# Designing a minibinder against a fructose-subfamily PTS IIA component

This site posed a mixed chemical problem. Glycine-rich loop, where backbone is much of what there is to hold, lay beside a helix presenting both polar and greasy side chains. A binder had to suit both kinds of surface. The target was the PTS system fructose subfamily IIA component from Enterobacteriaceae, or possibly one domain of it.

Target sequence: MTQLVLLSHGDIAVAIRDAAFDILGPRNNVHALALRVGDSPQSLALTLHTLLSPSADEPAVLMCDIAGGTPANVALKYGLQHPQTTVFAGLNLSMVLACMQDNSSYLSATDLLQAAHDGIIDISAKARNLTNRGQA

Starting minibinder, 84 residues: MFFRFRRRPFSPEFRRLLAEAREALARPAGDPEAQAEMRRLIREAKEVAPDDYFSWGIENEADLYDEDGRIDFEFLRARIDMLD

Computed backbone of the complex, before any changes:
Amino acid sequence: MTQLVLLSHGDIAVAIRDAAFDILGPRNNVHALALRVGDSPQSLALTLHTLLSPSADEPAVLMCDIAGGTPANVALKYGLQHPQTTVFAGLNLSMVLACMQDNSSYLSATDLLQAAHDGIIDISAKARNLTNRGQA
Amino acid sequence: MFFRFRRRPFSPEFRRLLAEAREALARPAGDPEAQAEMRRLIREAKEVAPDDYFSWGIENEADLYDEDGRIDFEFLRARIDMLD
């Protein structure tokens, strides 16, 4: 089973996982790791490696809060050593939900990126365009 | 702002440092001279191009190092390859 790991500064990853669990129900293959004050990159790397070691021959998807942050750097180092692991930055709830709904390794990185981008919408602009057309 | 989205070109000085870094990173990570050169280049980048260095996205100094205490050449090469 493909493992999904969310990694972030502080509670961002935990909160997104919990929200996704509230919407779609919990999954045993979806995890959240937080970089806390006082944590080193090495301690986070050990936690990540320990978490994934029982499934080391399975695909993994790592989703990090921001590119160049310590969580993303740790995840990238892991992905460089594990060819079946895909690493994203720019974590949002939409991409987590898309990944969980299929609960599969069949989503391509392209499809997952598309789902993440599709969740970023100026909804006020869309609403104003519909209101303007309705006023014709 | 801790990380900057790339909408501006890097300074000529930072681009020179990146080119020198690519040359050093092509050598074996166990080579003490390559390690010393990379440490020098990182220090210089912070001094002469601090805004560009910040945009590179090495949040924690410890992010630079592998478990043996050497600069992680595979990681840094990947980070540089992600830049323009």

All structures and binding outcomes here were computed from modeled complexes, and none was measured.

At the start, a binder loop spanning G57 to Y65 lay across the target's H9, P41, Q42, G68 to T70, N73 and K77. The binder's fifth helix rested against the target's L76 and L80. Each step made replacements in the binder and was compared with the working design, the best one up to that point.

## The binder loop and its neighbors

Step 1 combined E59A and D63E, and the variant was predicted to bind far worse than the starting design. E59 had hydrogen-bonded to the target's H9 and T70, and D63 to its T70 and N73. Alanine cannot make such side-chain bonds, but the variant could not be placed reliably, and the two replacements could not be judged separately.

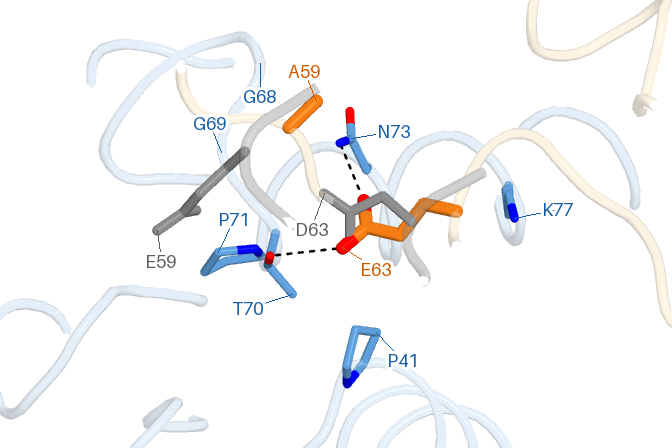
E59A and D63E near target G68, T70 and N73, with old side chains gray, new ones orange and target residues blue. Each close-up shows one of several predicted models, with close polar atoms joined by dashes; the text goes by what most predictions agree on, which may be fewer bonds.

Carrying E59D and E74R in step 2, the binder was expected to bind much less readily. Aspartate kept the charge at 59 but shortened its reach, while arginine reversed a charge on the helix beside the target's L80. No trustworthy complex emerged to show which mattered.

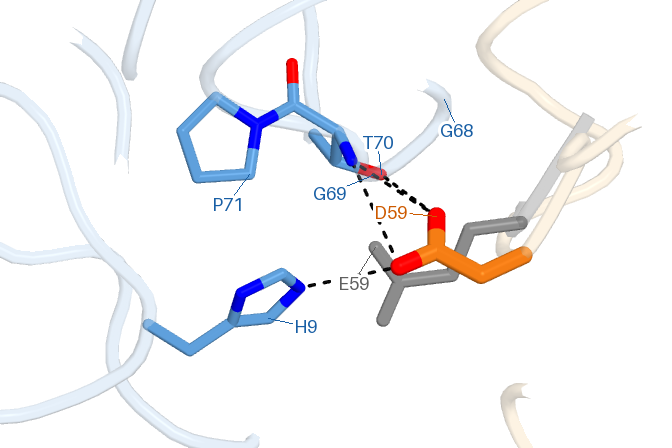
E59D beside target H9, G69 and T70.

In step 3, A62E with E67F favored binding in the model, and both entered the working design. Loop residue 62 still lay against the target's P41, though its backbone bond to Q42 was gone. F67 leaned on the target's Q42, where glutamate had made no lasting contact, and the binder's R79 gained a hydrogen bond to the target's N73. The added aromatic surface may have helped, but neither replacement was tried alone.

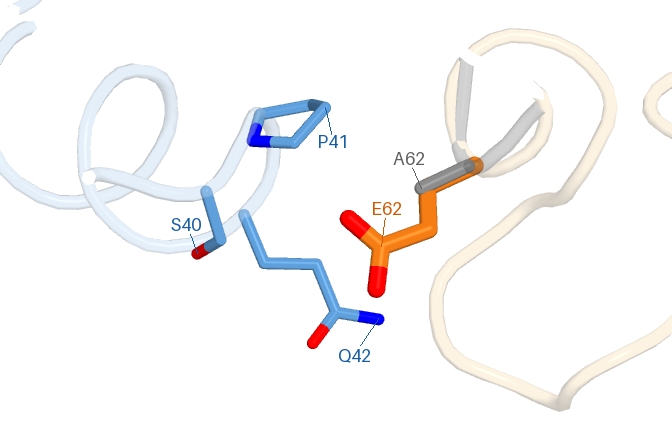
A62E beside target S40, P41 and Q42.

When the binder took on I58Y and N60S in step 4, its predicted engagement was impaired. Tyrosine, like isoleucine, only grazed the target's G68 and N73. N60 had touched the target's P41 and hydrogen-bonded to T70, and the shorter serine hardly reached either. R79 also lost its bond to N73, and new contacts with the target's L76 and K77 apparently did not compensate.

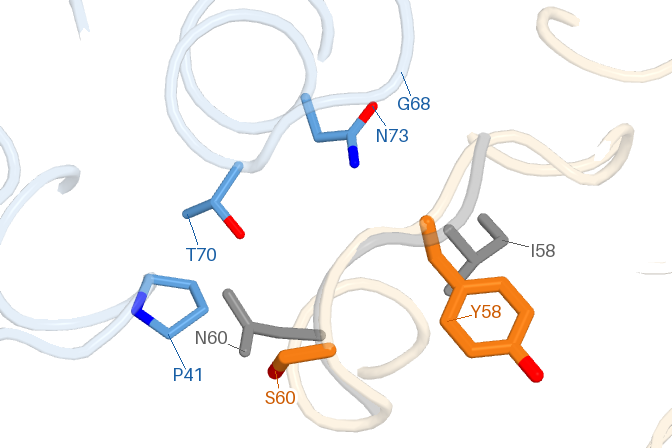
I58Y and N60S near target P41, G68, T70 and N73.

Step 5's variant, E59Y with N60M, was predicted to bind far worse. Larger, greasier side chains replaced the polar pair that had bonded to the target's H9 and T70. A poor fit there was plausible, although the modeled complex was too uncertain to confirm it.

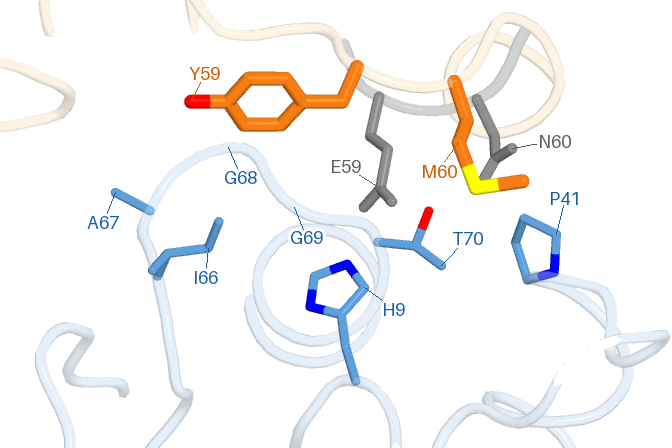
E59Y and N60M near target H9, P41, G69 and T70.

With I58T and R79H in step 6, the binder was expected to bind much less readily. Threonine lost even isoleucine's faint contact. On the fifth helix, R79 had bonded to the target's N73 and lain along L76, whereas the shorter histidine only brushed G68 and N73. This came despite a new salt bridge from the binder's D72 to the target's K77.

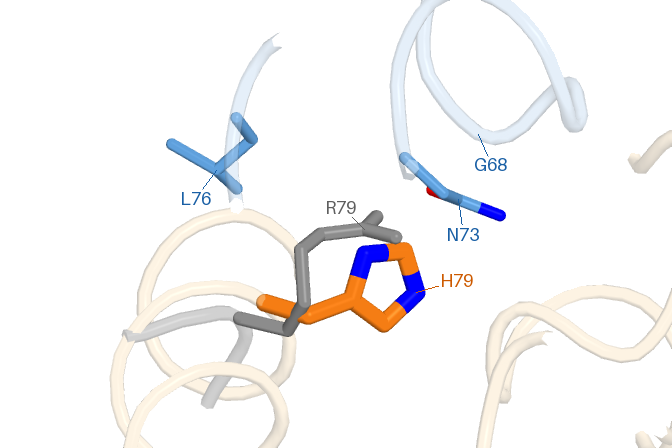
R79H near target G68, N73 and L76.

## Facing the target's histidine and glycine loop

In step 7, E59Q alone disfavored binding in the model. Glutamine kept the contacts with the target's H9 and G69, including hydrogen bonds to H9 and the T70 backbone, so the contacts did not explain the decline. Charge was the likely difference, since a carboxylate generally accepts hydrogen bonds more strongly than a neutral amide.

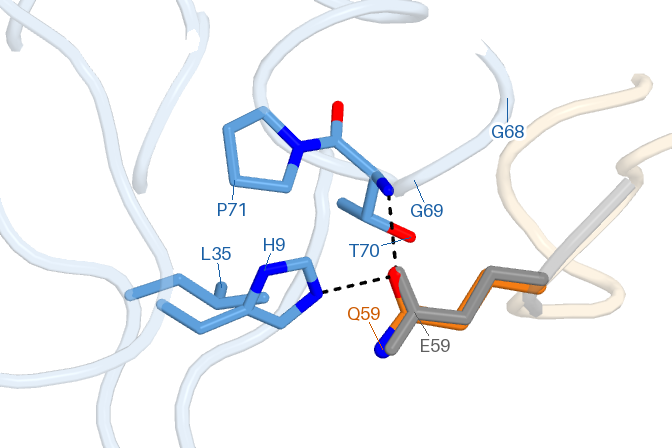
E59Q beside target H9, G69 and T70.

With F3W in step 8, predicted engagement was about preserved. In the binder's first helix, phenylalanine had rested on the target's G68, and tryptophan rested on I66 instead. The larger ring seemed to trade one contact for another, and the working design kept F3.

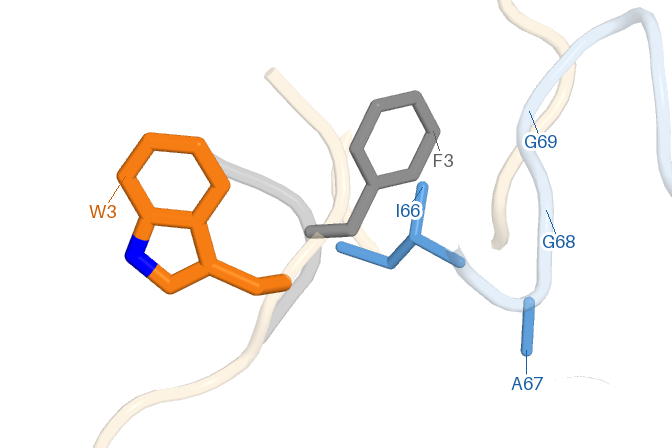
F3W near target I66 and G68.

## Around the target's T70 and N73

Step 9 tried D63E alone. This variant was predicted to bind better and became the working design. Glutamate kept aspartate's hydrogen bonds to the target's T70 and N73 and the backbone bond to K77, while adding contact with P41. The D72 salt bridge to K77 also formed. The extra methylene apparently filled space without sacrificing polar bonds. In hindsight, this pointed to E59A as the trouble in step 1.

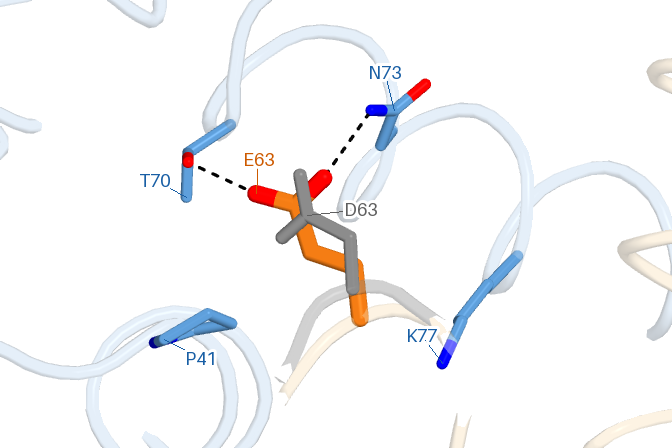
D63E among target P41, T70, N73 and K77.

Given F2V and E59D in step 10, the binder was expected to bind much less readily. Valine gave up F2's contact with the target's G68 and G69. Aspartate lost E59's hydrogen bonds to the target's H9 and T70, and E63 lost some contact with N73. As in step 2, the shorter acid may simply have fallen short.

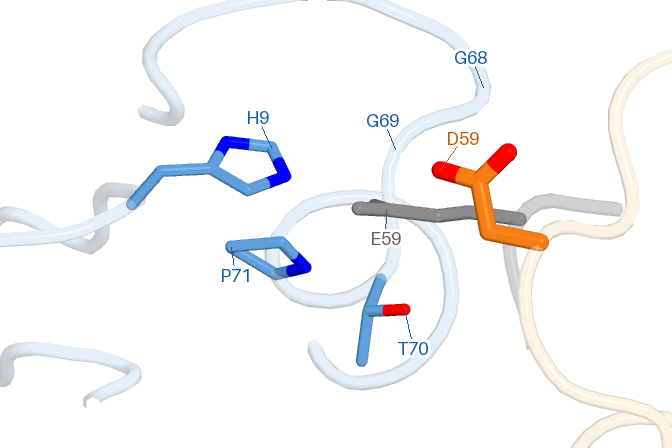
E59D beside target H9, G68, G69 and T70.

In step 11, G57H with E62N strongly disfavored modeled binding. Histidine touched the target's G68, but glycine's backbone bond to N73 disappeared, perhaps because a side chain restricted the loop's shape. Asparagine at 62 lost the target's P41 and the backbone bond to Q42 that glutamate had in this working design. Either change could have been responsible.

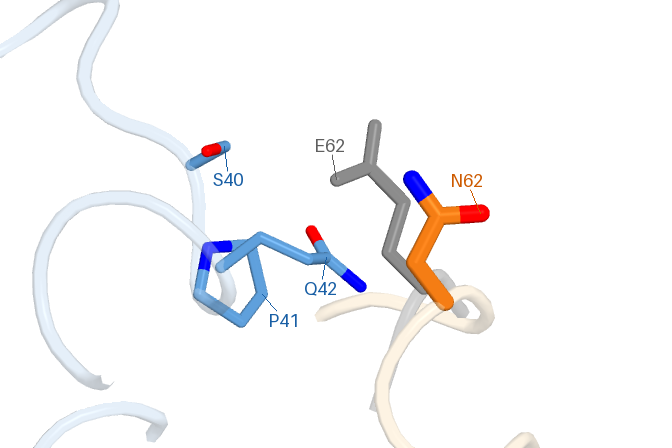
E62N beside target S40, P41 and Q42.

Once the binder took on E63M and R79L in step 12, its predicted engagement was badly impaired. Methionine lay against the target's P41, N73, V74 and K77, but glutamate's bonds to T70 and N73 were gone. Leucine dropped R79's bond to N73, and the binder's Y65 lost its backbone bond to K77. Despite gains elsewhere, greasy contact seemed a poor substitute for these hydrogen bonds.

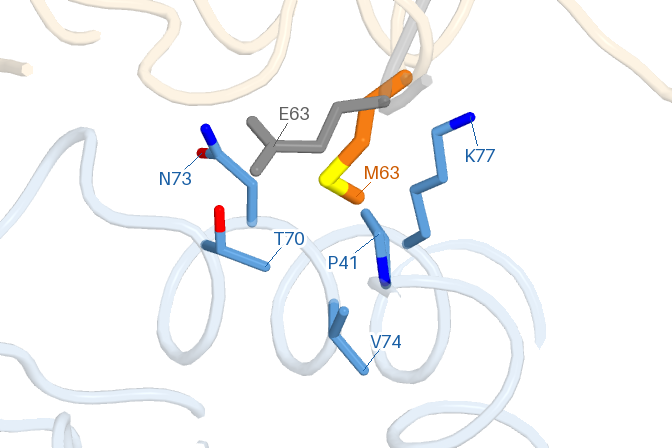
E63M among target P41, T70, N73, V74 and K77.

## Along the target's helix

Step 13's variant, E63M with Y65A, was predicted to bind far worse. It removed the carboxylate serving the target's T70 and N73, along with the ring of a loop residue whose backbone held K77. No dependable binding arrangement was found. The shared methionine was a suspect, but it was never tested alone.

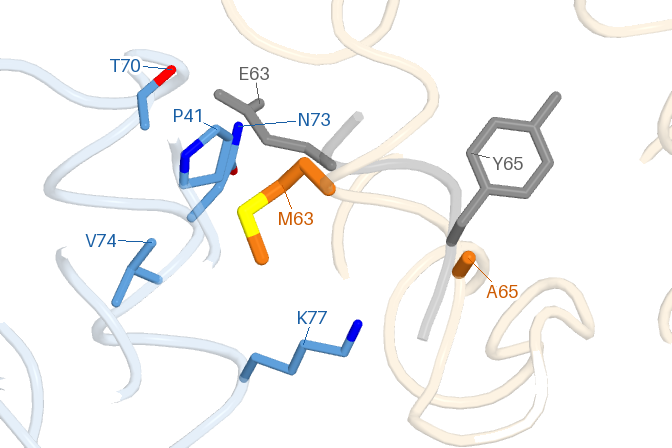
E63M and Y65A near target T70, N73 and K77.

Bearing N60L and M82R in step 14, the binder was expected to bind much less readily. Leucine removed a polar amide beside the target's P41, and arginine put a charge where the fifth helix had skimmed the target's greasy L76. Both were conceivable mismatches, but the variant's position on the target was unresolved.

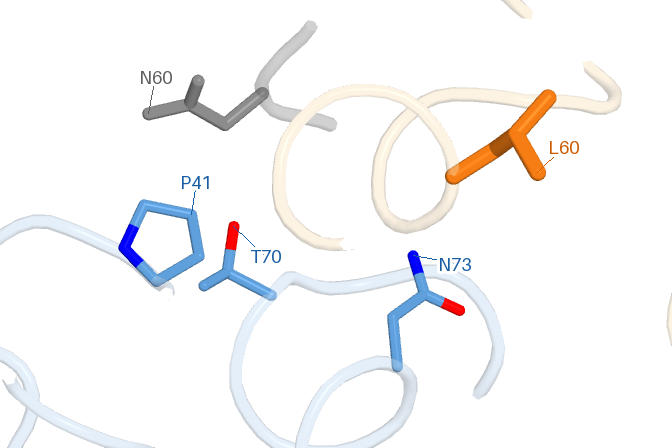
N60L, laid onto the earlier design's pose, near target P41, T70 and N73.

In step 15, Y65F had a roughly neutral influence on predicted binding and was not kept. The bond to the target's K77 came from the backbone, so it survived, and the binder's F3 picked up contact with the target's G68. The tyrosine hydroxyl appeared dispensable.

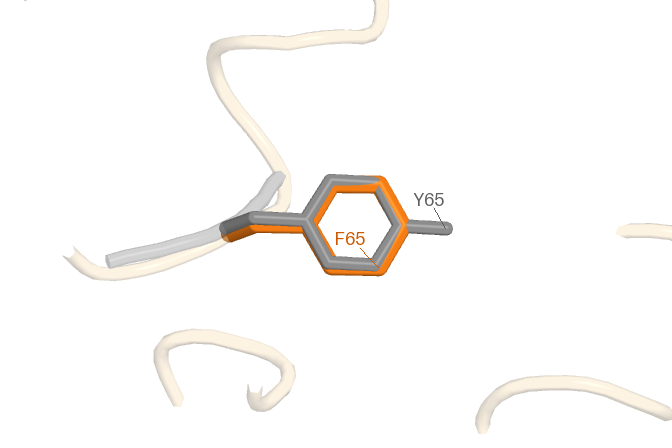
Y65F, with no target residue close enough to draw.

## The interface center and its margins

With F2Y and E59A in step 16, predicted engagement was severely impaired. Tyrosine did not hold F2's place on the target's G68 and G69. Alanine lost E59's bonds to the target's H9 and T70, leaving only a glancing touch on T70. That echoed the earlier difficulties at position 59.

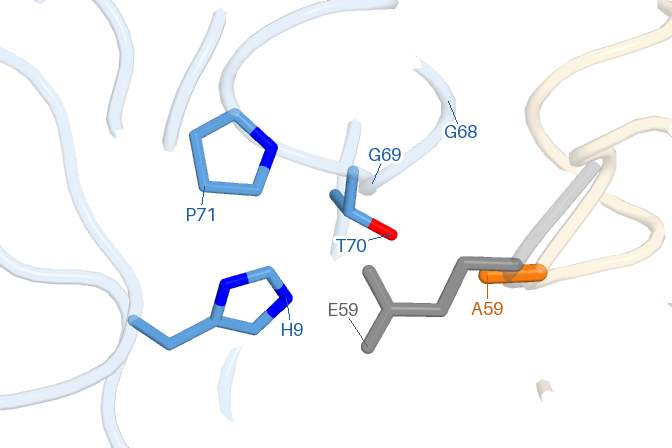
E59A beside target H9, G69 and T70.

Step 17's variant, E63D with R79Y, was predicted to bind far worse. Aspartate kept the bonds to the target's T70 and N73 but gave up P41, reversing step 9. Tyrosine left the target's N73 and L76 for G68, and the binder's G57 lost its backbone bond to N73. The shorter acid probably contributed, though tyrosine's share was unknown.

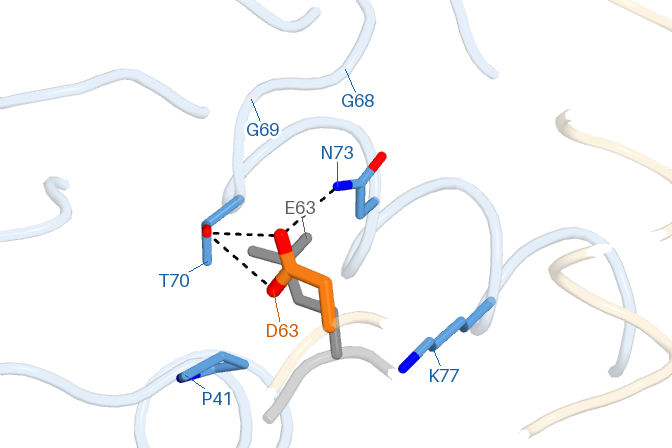
E63D near target P41, T70, N73 and K77.

Carrying only F2Q in step 18, the binder was expected to bind about as before, so F2 stayed. Glutamine abandoned the contact with the target's G68 and G69 at no evident cost. This suggested that the losses in steps 10 and 16 came mainly from position 59.

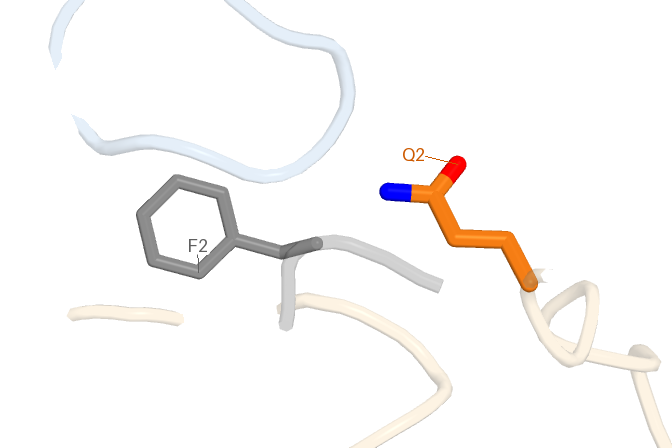
F2Q, with the old binder laid onto the new pose and no target residue close enough to draw.

In step 19, F54A with L64F favored binding in the model, and both were kept. Neither position 54, in the fourth helix, nor loop position 64 held steady contact with the target before or after. R79 even lost its contacts with the target's N73 and L76. The contacts therefore did not explain the gain, though altered packing within the binder might have.

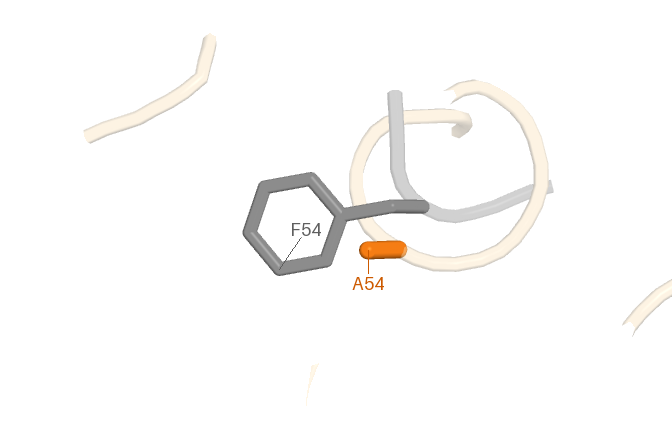
F54A, with no target residue close enough to draw.

## The assembled interface

The best design overall carried F54A, A62E, D63E, L64F and E67F. It was predicted to bind far better than the starting design, with a confidently modeled interface.

Final sequence: MFFRFRRRPFSPEFRRLLAEAREALARPAGDPEAQAEMRRLIREAKEVAPDDYASWGIENEEEFYDFDGRIDFEFLRARIDMLD

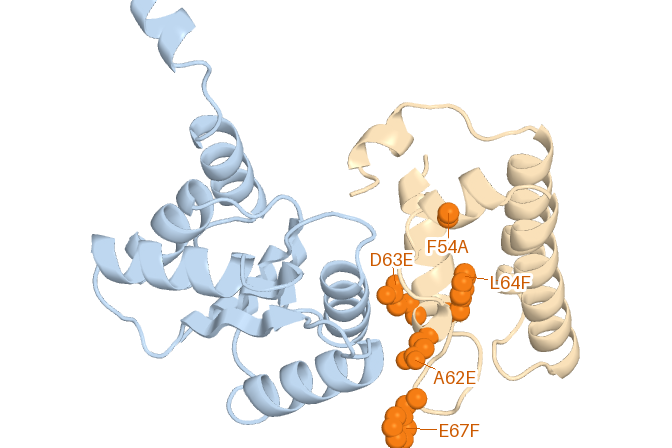
The final complex, with the target pale blue, the binder pale orange and side chains that differ from the start as orange spheres.

## What this target wanted from a binder

The predictions favored two glutamates in the binder's loop. E59 bonded to the target's H9 and T70 and seemed to need both length and charge. E63 bonded to the target's T70 and N73 while reaching P41, and it outperformed aspartate.

Around them, the favored design had backbone bonds from G57 and Y65 to the target's N73 and K77, plus a D72 salt bridge to K77. N60 and E62 lay against the target's P41, and the ring of F67 against Q42. On the fifth helix, the nonpolar F75, A78 and M82 covered the target's L76 and L80. Support for these choices came only from contacts or paired replacements. Variants replacing R79 fared poorly, but each had a second change, and its contacts were absent from the best design.

Positions 2, 3 and 65 tolerated the single replacements tried. The predictions argued against shortening or neutralizing either central glutamate and, less directly, against greasy residues at 60 or a bulky side chain at 57.